Interviewer: The target is a bacterial DUF4258 domain-containing protein, possibly just one domain of it: MNESCLSIKYTNHAIEFMAKRGITEEEVEFSILKGETIESYPEDKPFPSKLILTFVNGRPIHIVLARDEKSKKCFVVTAYEPTLDKFELNYKTRKRRL

The binder starts as this nanobody: EVQLAESGGGLVEPGGSLRLSCAASGRTSSIFYMGWGRQAPGKQRELVATIDRFGITYYVDSVKGRFTISRDNAKNTVYLQMNSLKPEDTAVYYCNAASLWDLIEGPDSWGQGTQVTVSS

Predicted structure:
């Protein structure tokens, strides 16, 4: 909970899709600092990961962040803008499938 | 280790449709995303479409509105529905998968490829 990132590395996948989706490193780093963890994946390998929600200028952003708990290095795995076809109005509760 | 098996390629006339399938086997529980790349003769491989474990998709601009990627997690299978095919879509199509480990450390997994030919 009070853990932070001593460093932030972007995977090649994250860089590519941030560019395609118009999401900047500044927005991602703001989100890591100020965002809300809405899901956790403690069994992810090689490191546990989490899904972070933030709003930047009214725009919802989801980030998948993995953290090496030993070194405190963080890895941005991907980032995207969640849509209401998959999420409720709060952008953190997944909709049921019809 | 993940093994990828593509099927569904073939010869089709312009305007036609094909559905590619890729079944993953082995250590499939670790797969973060699956997708498709293609390589035409004399060109670099390009990413065509992906779908991740959250259902978030990507499409290269040249196929948007014509191709649809979908995933059946129970079968560990990804599909590419290709409609309104053009001669420019002619390529070997490769299935692709990556775990979180692959995304952080590399490399990801690729299949052997399936030929798609669009000609009159």
């Amino acid at each position: 909970m009070n853990e932070s990132c001593l460093s932030i590395k972007y995977t090649n996948h994250a860089i590519e899709f941030m560019a395609k989706r118009g999401i900047t490193e500044e927005e991602v780093e703001f989100s890591i600092l100020k965002g809300e963890t809405i899901e956790s994946y403690p069994e992810d390998k090689p490191f546990p990961s989490k899904l972070i929600l933030t709003f930047v200028n009214g725009r919802p952003i989801h980030i998948v962040l993995a953290r090496d708990e030993k070194s405190k290095k963080c890895f941005v795995v991907t980032a995207y803008e969640p849509t209401l076809d998959k999420f409720e109005l709060n952008y953190k509760t997944r909709k049921r499938r019809l | 280790e993940v093994q990828l098996a593509e099927s569904g390629g073939g010869l089709v006339e312009p305007g036609g449709s094909l559905r590619l399938s890729c079944a993953a086997s082995g250590r499939t529980s670790s797969i973060f995303y699956m997708g498709w790349g293609r390589q035409a003769p004399g060109k670099q491989r390009e990413l065509v479409a992906t779908i991740d474990r959250f259902g978030i998709t990507y499409y290269v601009d040249s196929v948007k509105g014509r191709f649809t990627i979908s995933r059946d997690n129970a079968k560990n299978t990804v599909y590419l529905q290709m409609n309104s095919l053009k001669p420019e879509d002619t390529a070997v199509y490769y299935c692709n998968a990556a775990s979180l480990w692959d995304l952080i450390e590399g490399p990801d997994s690729w299949g052997q490829g399936t030929q798609v030919t669009v000609s009159s």

What is the site like?

Designer: All structures and binding effects here are computed predictions, not measurements. With each chain numbered sequentially, the target's strands offer Tyr41, Val64, Val77 and Tyr80, its helices His13, Phe17 and Lys20, and its loops Asp44, Lys45, Pro46 and Arg94. The nanobody meets them mainly through its binding loops: CDR1 (Phe32, Tyr33), CDR2 (Arg53 to Tyr58) and CDR3 (Leu100 to Ile104). Swaps go into the template, the best binder design so far.

Interviewer: Take F32Y/L100I. Binder Phe32 rests on target Val64, Val77 and Thr78, and binder Leu100 on target Asp44, Lys45 and Val77. Briefly, how does binding change?

Designer: Predicted binding erodes sharply. The tyrosine keeps only Val77, while the isoleucine trades Lys45 for target Pro46. The added hydroxyl may suit the nonpolar patch poorly, though this design cannot separate the swaps.

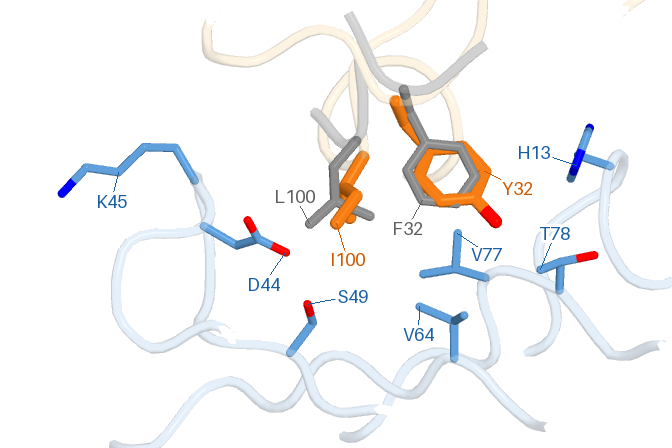
F32Y/L100I near target Asp44, Val64 and Val77, with old side chains gray, new ones orange and target residues blue. Each close-up shows one of several predicted models, with close polar atoms joined by dashes; the text follows the consensus of the predictions, so the two can differ.

Interviewer: R53L/F54V replaces an arginine salt-bridged to target Asp44 and a phenylalanine against target Tyr41, Val64 and Arg94. Would that disrupt binding?

Designer: Yes, severely, according to the prediction, and no reliable bound arrangement emerges. Losing the charge pair is a plausible cause, but either swap could contribute.

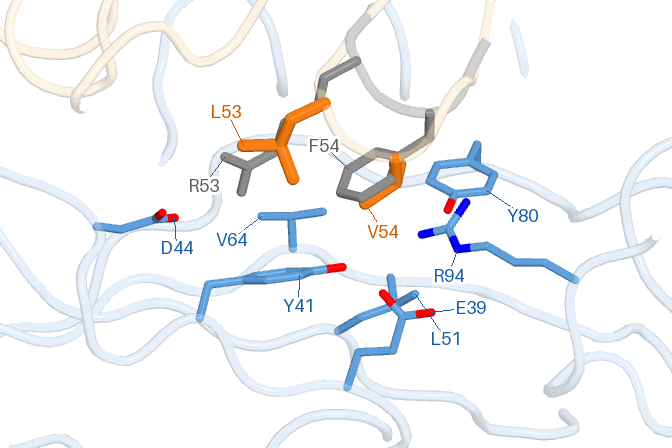
R53L/F54V beside target Tyr41, Asp44, Val64 and Arg94.

Interviewer: R53F/L100F puts rings at both binder positions touching target Asp44. Stronger than the template, or weaker?

Designer: A much weaker predicted binder, with no convincing placement on the target. Phenylalanine cannot form the salt bridge, and the rings may crowd that loop.

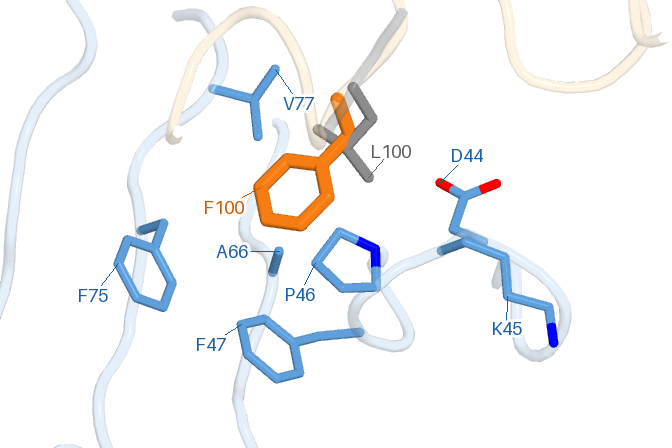
L100F among target Asp44, Lys45, Pro46 and Val77.

Interviewer: F54N removes the ring lying against target Tyr41, Val64 and Arg94. What happens to the thermodynamic favourability of binding?

Designer: It is predicted to go up, and this becomes the template. The asparagine hydrogen-bonds to target Tyr80 and Arg94, while binder Arg53 settles against Tyr41. Shedding a bulky ring may give that neighbour room.

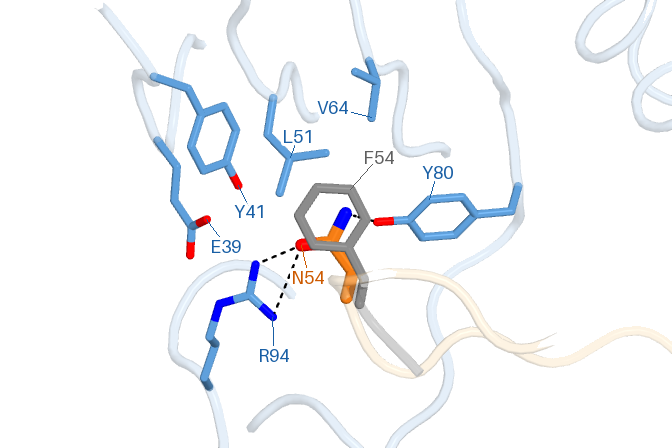
F54N with target Tyr41, Val64, Tyr80 and Arg94.

Interviewer: Binder Ile56 leans on target Tyr80. How's binding affected by I56V?

Designer: It isn't, really, in the prediction, so the template stays. Valine still reaches Tyr80, suggesting that isoleucine's extra carbon adds little.

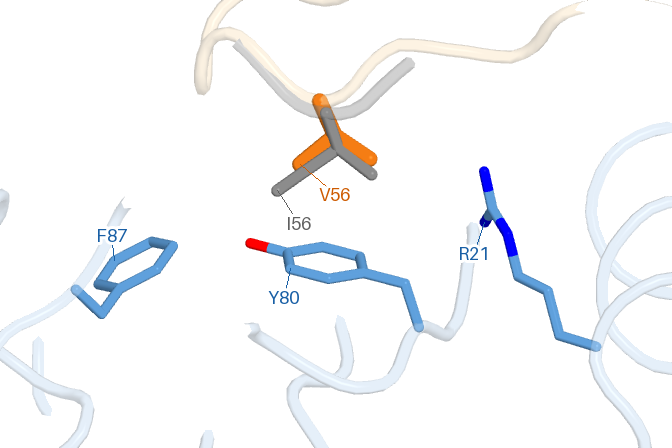
I56V near target Arg21, Tyr80 and Phe87.

Interviewer: L100I alone reshapes the leucine touching target Asp44, Lys45 and Val77. True or false: it binds less well than the template.

Designer: False; computed binding is about equal, and the swap isn't kept. Isoleucine retains Asp44 and Val77, probably because it is similar in size. That tolerance points toward F32Y as the trouble in F32Y/L100I.

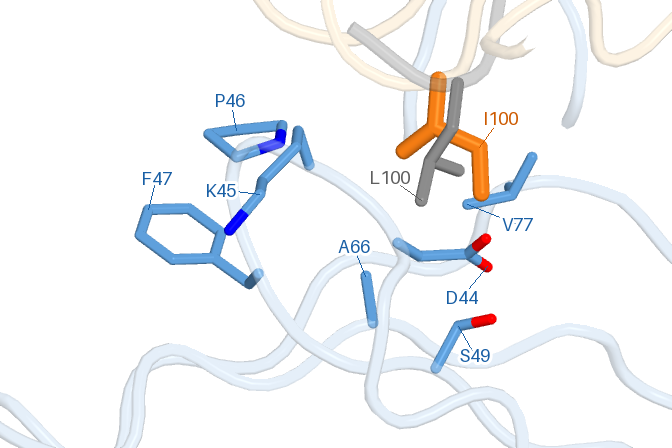
L100I beside target Asp44, Lys45 and Val77.

Interviewer: Consider Y33P/R53K/Y58P. Binder Tyr33 touches target His13, binder Arg53 meets target Tyr41, Asp44 and Ser49, and binder Tyr58 covers target Phe17 and Lys20. What changes?

Designer: Modelled binding falls steeply, leaving no dependable complex. Prolines remove the aromatic surfaces and may distort the backbone, but the blame cannot be divided.

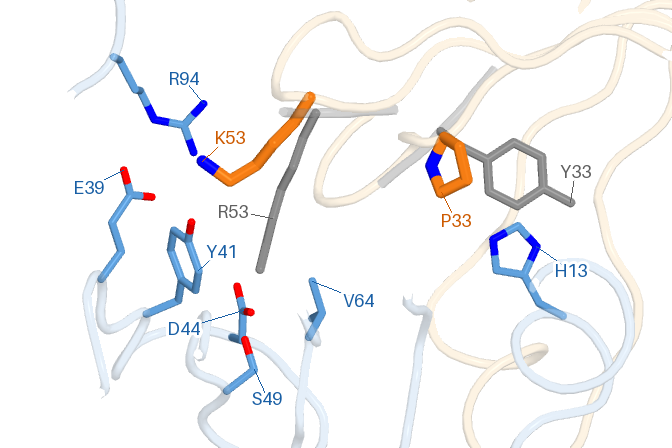
R53K and Y33P, laid onto the template's pose, near target His13, Tyr41 and Asp44.

Interviewer: N54H/L100I/L103F alters the asparagine bonded to target Tyr80 and Arg94, the leucine by target Asp44, Lys45 and Val77, and the leucine on target His13. Is binding disrupted?

Designer: Yes, it is predicted to weaken. The histidine touches target Tyr41 and bonds to Arg94, the isoleucine keeps only Val77, and the phenylalanine reaches target Thr11, His13 and Val77. Binder Trp101 loses its backbone hydrogen bond and packing with Lys45, so a shifted CDR3 may be responsible.

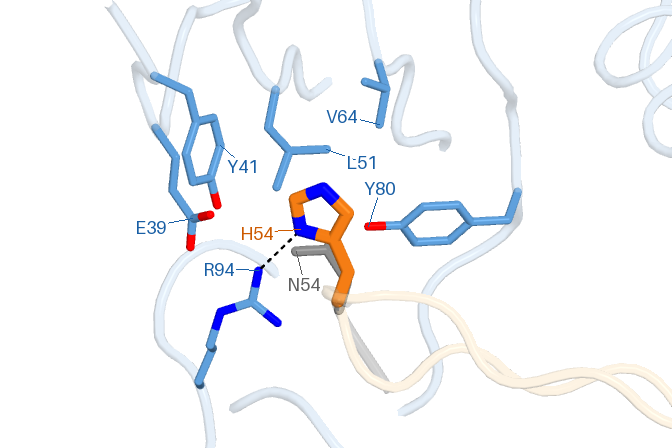
N54H with target Tyr41, Tyr80 and Arg94.

Interviewer: Y33R replaces the ring against target His13. Which describes it better, a stronger binder or a weaker one?

Designer: A far weaker one, as modelled. Arginine still touches His13 and even hydrogen-bonds to it, but binder Trp101 again loses its hold on target Lys45. The new bond apparently cannot pay for the disturbance elsewhere.

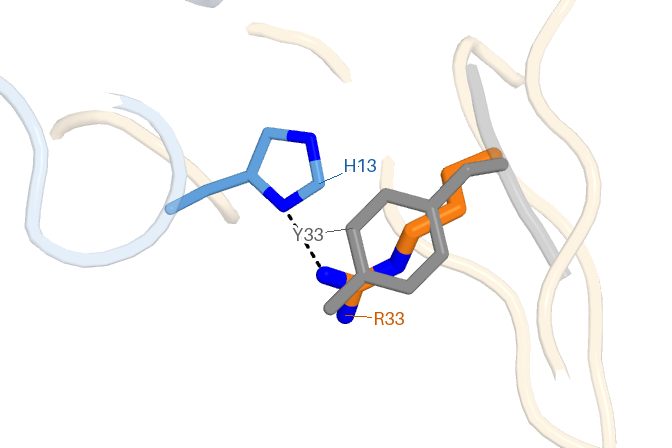
Y33R beside target His13.

Interviewer: L100W enlarges the side chain next to target Asp44, Lys45 and Val77. How does the favourability of binding respond?

Designer: Computed favourability drops a long way, and the binder finds no clear seat. Tryptophan is probably too large for a space that accepts leucine or isoleucine.

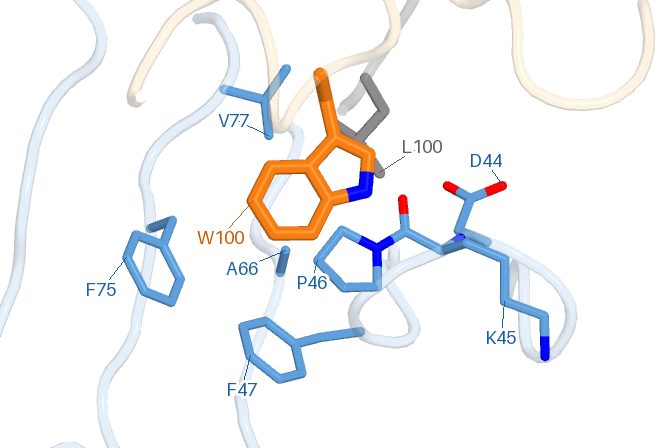
L100W among target Asp44, Lys45, Phe75 and Val77.

Interviewer: Binder Arg53 lies against target Tyr41, pairs with target Asp44 and hydrogen-bonds to target Ser49. How's binding affected by R53K?

Designer: Negatively, the prediction says. Lysine preserves the Tyr41 contact and the salt bridge but misses Ser49. Charge alone seems insufficient; arginine's broad tip can donate hydrogen bonds across a wider span.

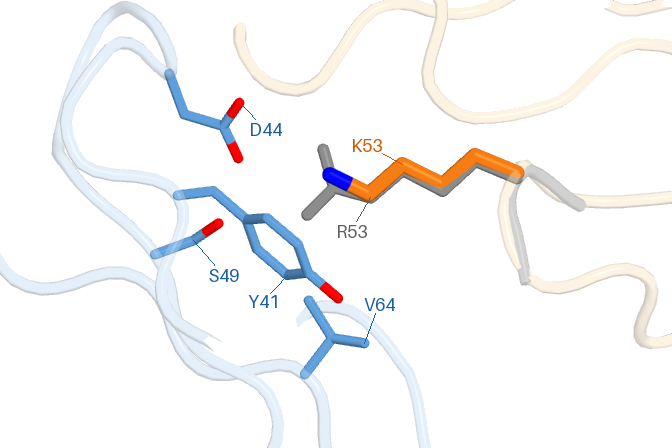
R53K with target Tyr41, Asp44 and Ser49.

Interviewer: F32K/Y33A/R53P replaces the ring on target Val64, Val77 and Thr78, the ring on target His13, and that same arginine. True or false: binding falls short of the template's.

Designer: True, by a wide predicted margin, with no trustworthy pose. A charge on a nonpolar patch, lost packing and a missing salt bridge could each contribute.

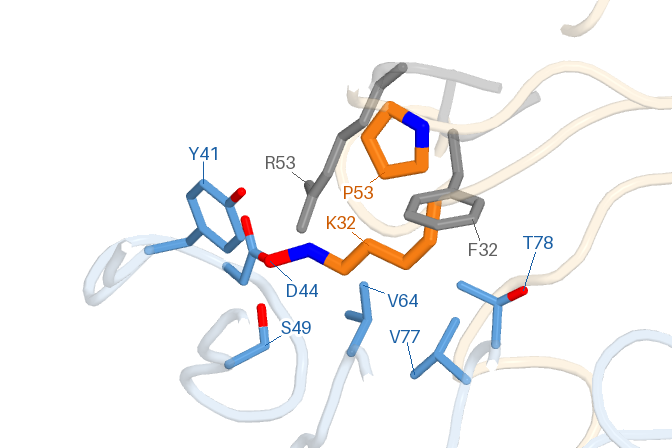
F32K and R53P near target Asp44, Val64, Val77 and Thr78.

Interviewer: Binder Leu103 contacts target His13. Sum up what L103F does by itself.

Designer: It greatly erodes expected binding, and the binder's placement becomes uncertain. The ring may be too bulky, though the contacts don't explain why it fares less badly within N54H/L100I/L103F.

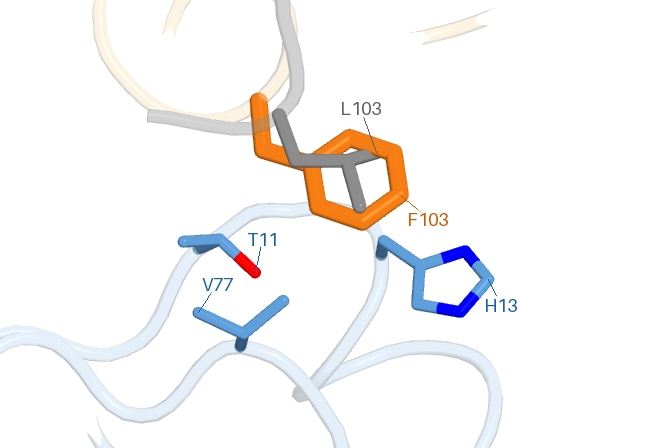
L103F beside target Thr11, His13 and Val77.

Interviewer: Would L103D, at that same contact with target His13, disrupt binding?

Designer: Yes, predicted binding suffers badly, and no credible complex forms. Aspartate offers little nonpolar surface, and pulling its charge away from water is probably costly.

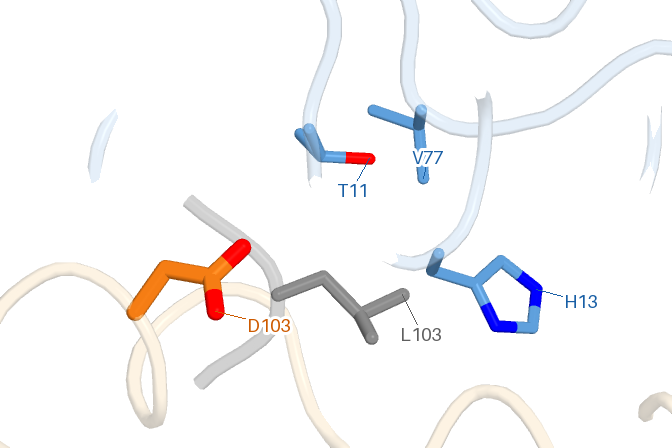
L103D, laid onto the template's pose, near target Thr11, His13 and Val77.

Interviewer: L100I/L103I changes both the leucine by target Asp44, Lys45 and Val77 and the one on target His13. Stronger or weaker?

Designer: Stronger in the prediction, so both swaps join F54N in the template. Binder Ile100 touches Asp44 and Val77, while binder Ile103 spans target Thr11, His13 and Val77. Since L100I alone is neutral, the gain likely reflects how Ile103's branching fits, either independently or together with Ile100.

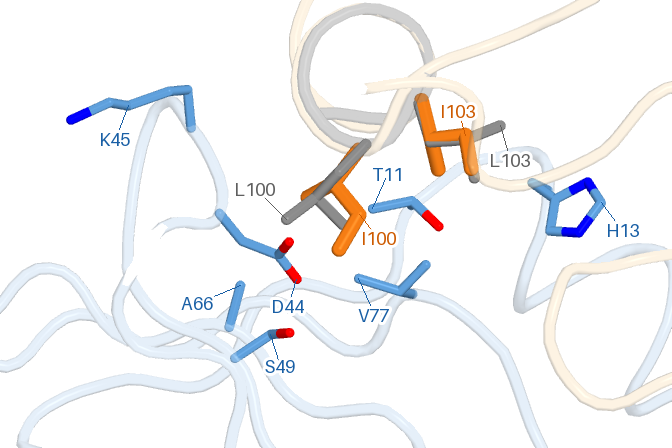
L100I/L103I with target Thr11, His13, Asp44 and Val77.

Interviewer: Binder Phe32 covers target Val64, Val77 and Thr78, and binder Ile100 meets target Asp44 and Val77. What does F32D/I100F do to the favourability of binding?

Designer: It is predicted to plunge, without any well-defined bound pose. Aspartate would face a greasy surface, and phenylalanine may overfill its space; either could be responsible.

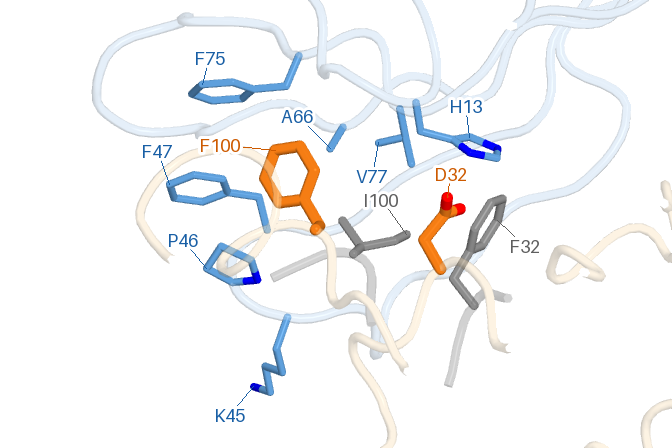
F32D/I100F near target His13, Lys45, Phe75 and Val77.

Interviewer: Binder Ile56 touches target Tyr80, binder Tyr58 lies on target Phe17 and Lys20, and binder Asp102 has no lasting partner on the target. How's binding affected by I56V/Y58D/D102Q?

Designer: Positively, as computed, and all three enter the template. The valine keeps Tyr80, and the glutamine stays unengaged. Binder Asp58 retains the tyrosine's contacts and adds a salt bridge to Lys20, although binder Leu47, in the framework, leaves Phe17. The charge pair is a plausible explanation, but neither Y58D nor D102Q appears alone.

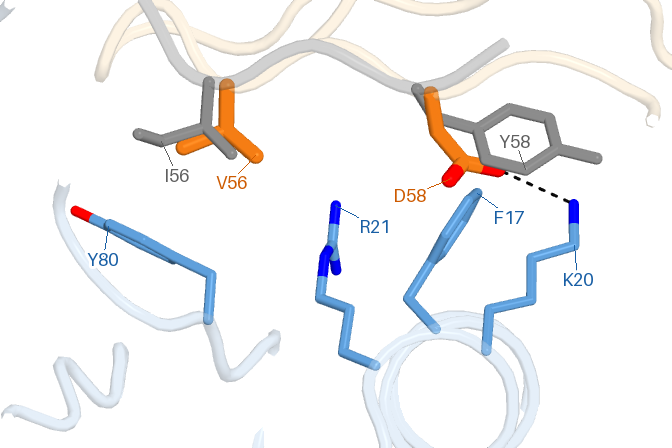
Y58D and I56V beside target Phe17, Lys20, Arg21 and Tyr80.

Interviewer: Binder Ser30 makes no consistent contact with the target. True or false: with S30E, the design no longer binds as well.

Designer: False; it is expected to bind about as well, and the template stands. The glutamate only grazes target Lys45, perhaps too lightly to matter. Binder Asp58 gains a salt bridge to target Arg21, without evident benefit.

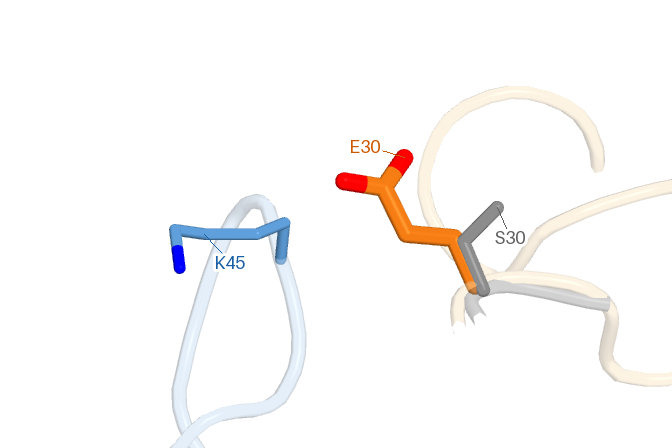
S30E next to target Lys45.

Interviewer: Binder Asn54 now rests on target Tyr80 and hydrogen-bonds to target Arg94. In short, how does N54L change binding?

Designer: It leaves modelled binding about as is, so asparagine stays. Leucine keeps Tyr80 but loses the hydrogen bond. Elsewhere the binder gains contacts with target Lys20, Arg21 and Phe47, while its Ile103 leaves target His13. The bond may be dispensable, or those shifts may compensate.

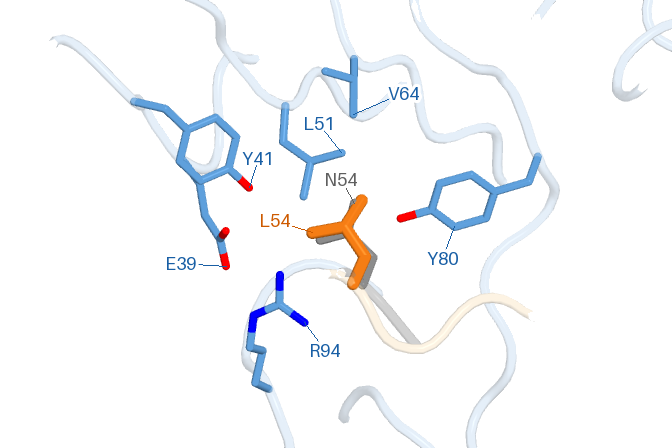
N54L with target Tyr41, Tyr80 and Arg94.

Interviewer: Which design comes out best overall?

Designer: F54N/I56V/Y58D/L100I/D102Q/L103I, which is predicted to bind far better than the starting nanobody, with a confidently modelled interface. Its sequence is: EVQLAESGGGLVEPGGSLRLSCAASGRTSSIFYMGWGRQAPGKQRELVATIDRNGVTDYVDSVKGRFTISRDNAKNTVYLQMNSLKPEDTAVYYCNAASIWQIIEGPDSWGQGTQVTVSS

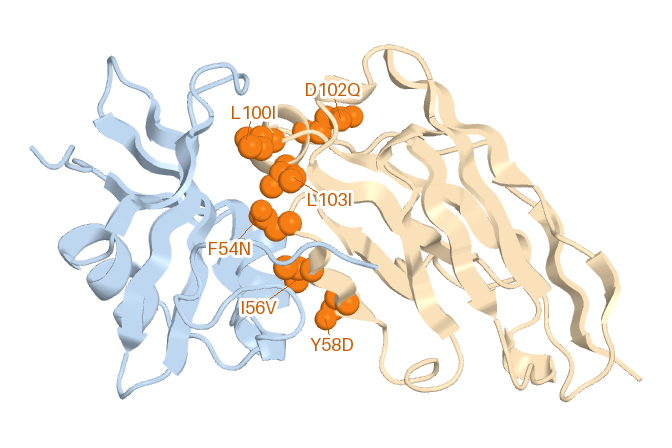
The whole final complex, target pale blue and binder pale orange, with side chains that differ from the start as orange spheres.

Interviewer: So what does this target want from a binder?

Designer: The predictions favour a closely fitted nonpolar core: binder Phe32 on target Val64 and Val77, binder Tyr33 on target His13, leucine or isoleucine at binder position 100, and binder Ile103, modelled alongside Ile100, across target Thr11, His13 and Val77. The best design also keeps binder Trp101's backbone bond to target Lys45, and binder Ile104 against target Pro46 and Phe75.

Around that core, they favour binder Arg53 for target Asp44 and Ser49. Near target Tyr80, binder position 54 suits a medium-sized residue such as asparagine or leucine, and position 56 takes valine or isoleucine. An aspartate at binder position 58, facing target Lys20, probably helps. They argue against large rings at binder positions 100 and 103, aspartate at 103, arginine at 33 and replacing Arg53. Polar replacements for Phe32 and prolines in the binding loops also look risky, though they appear only in combination with other swaps.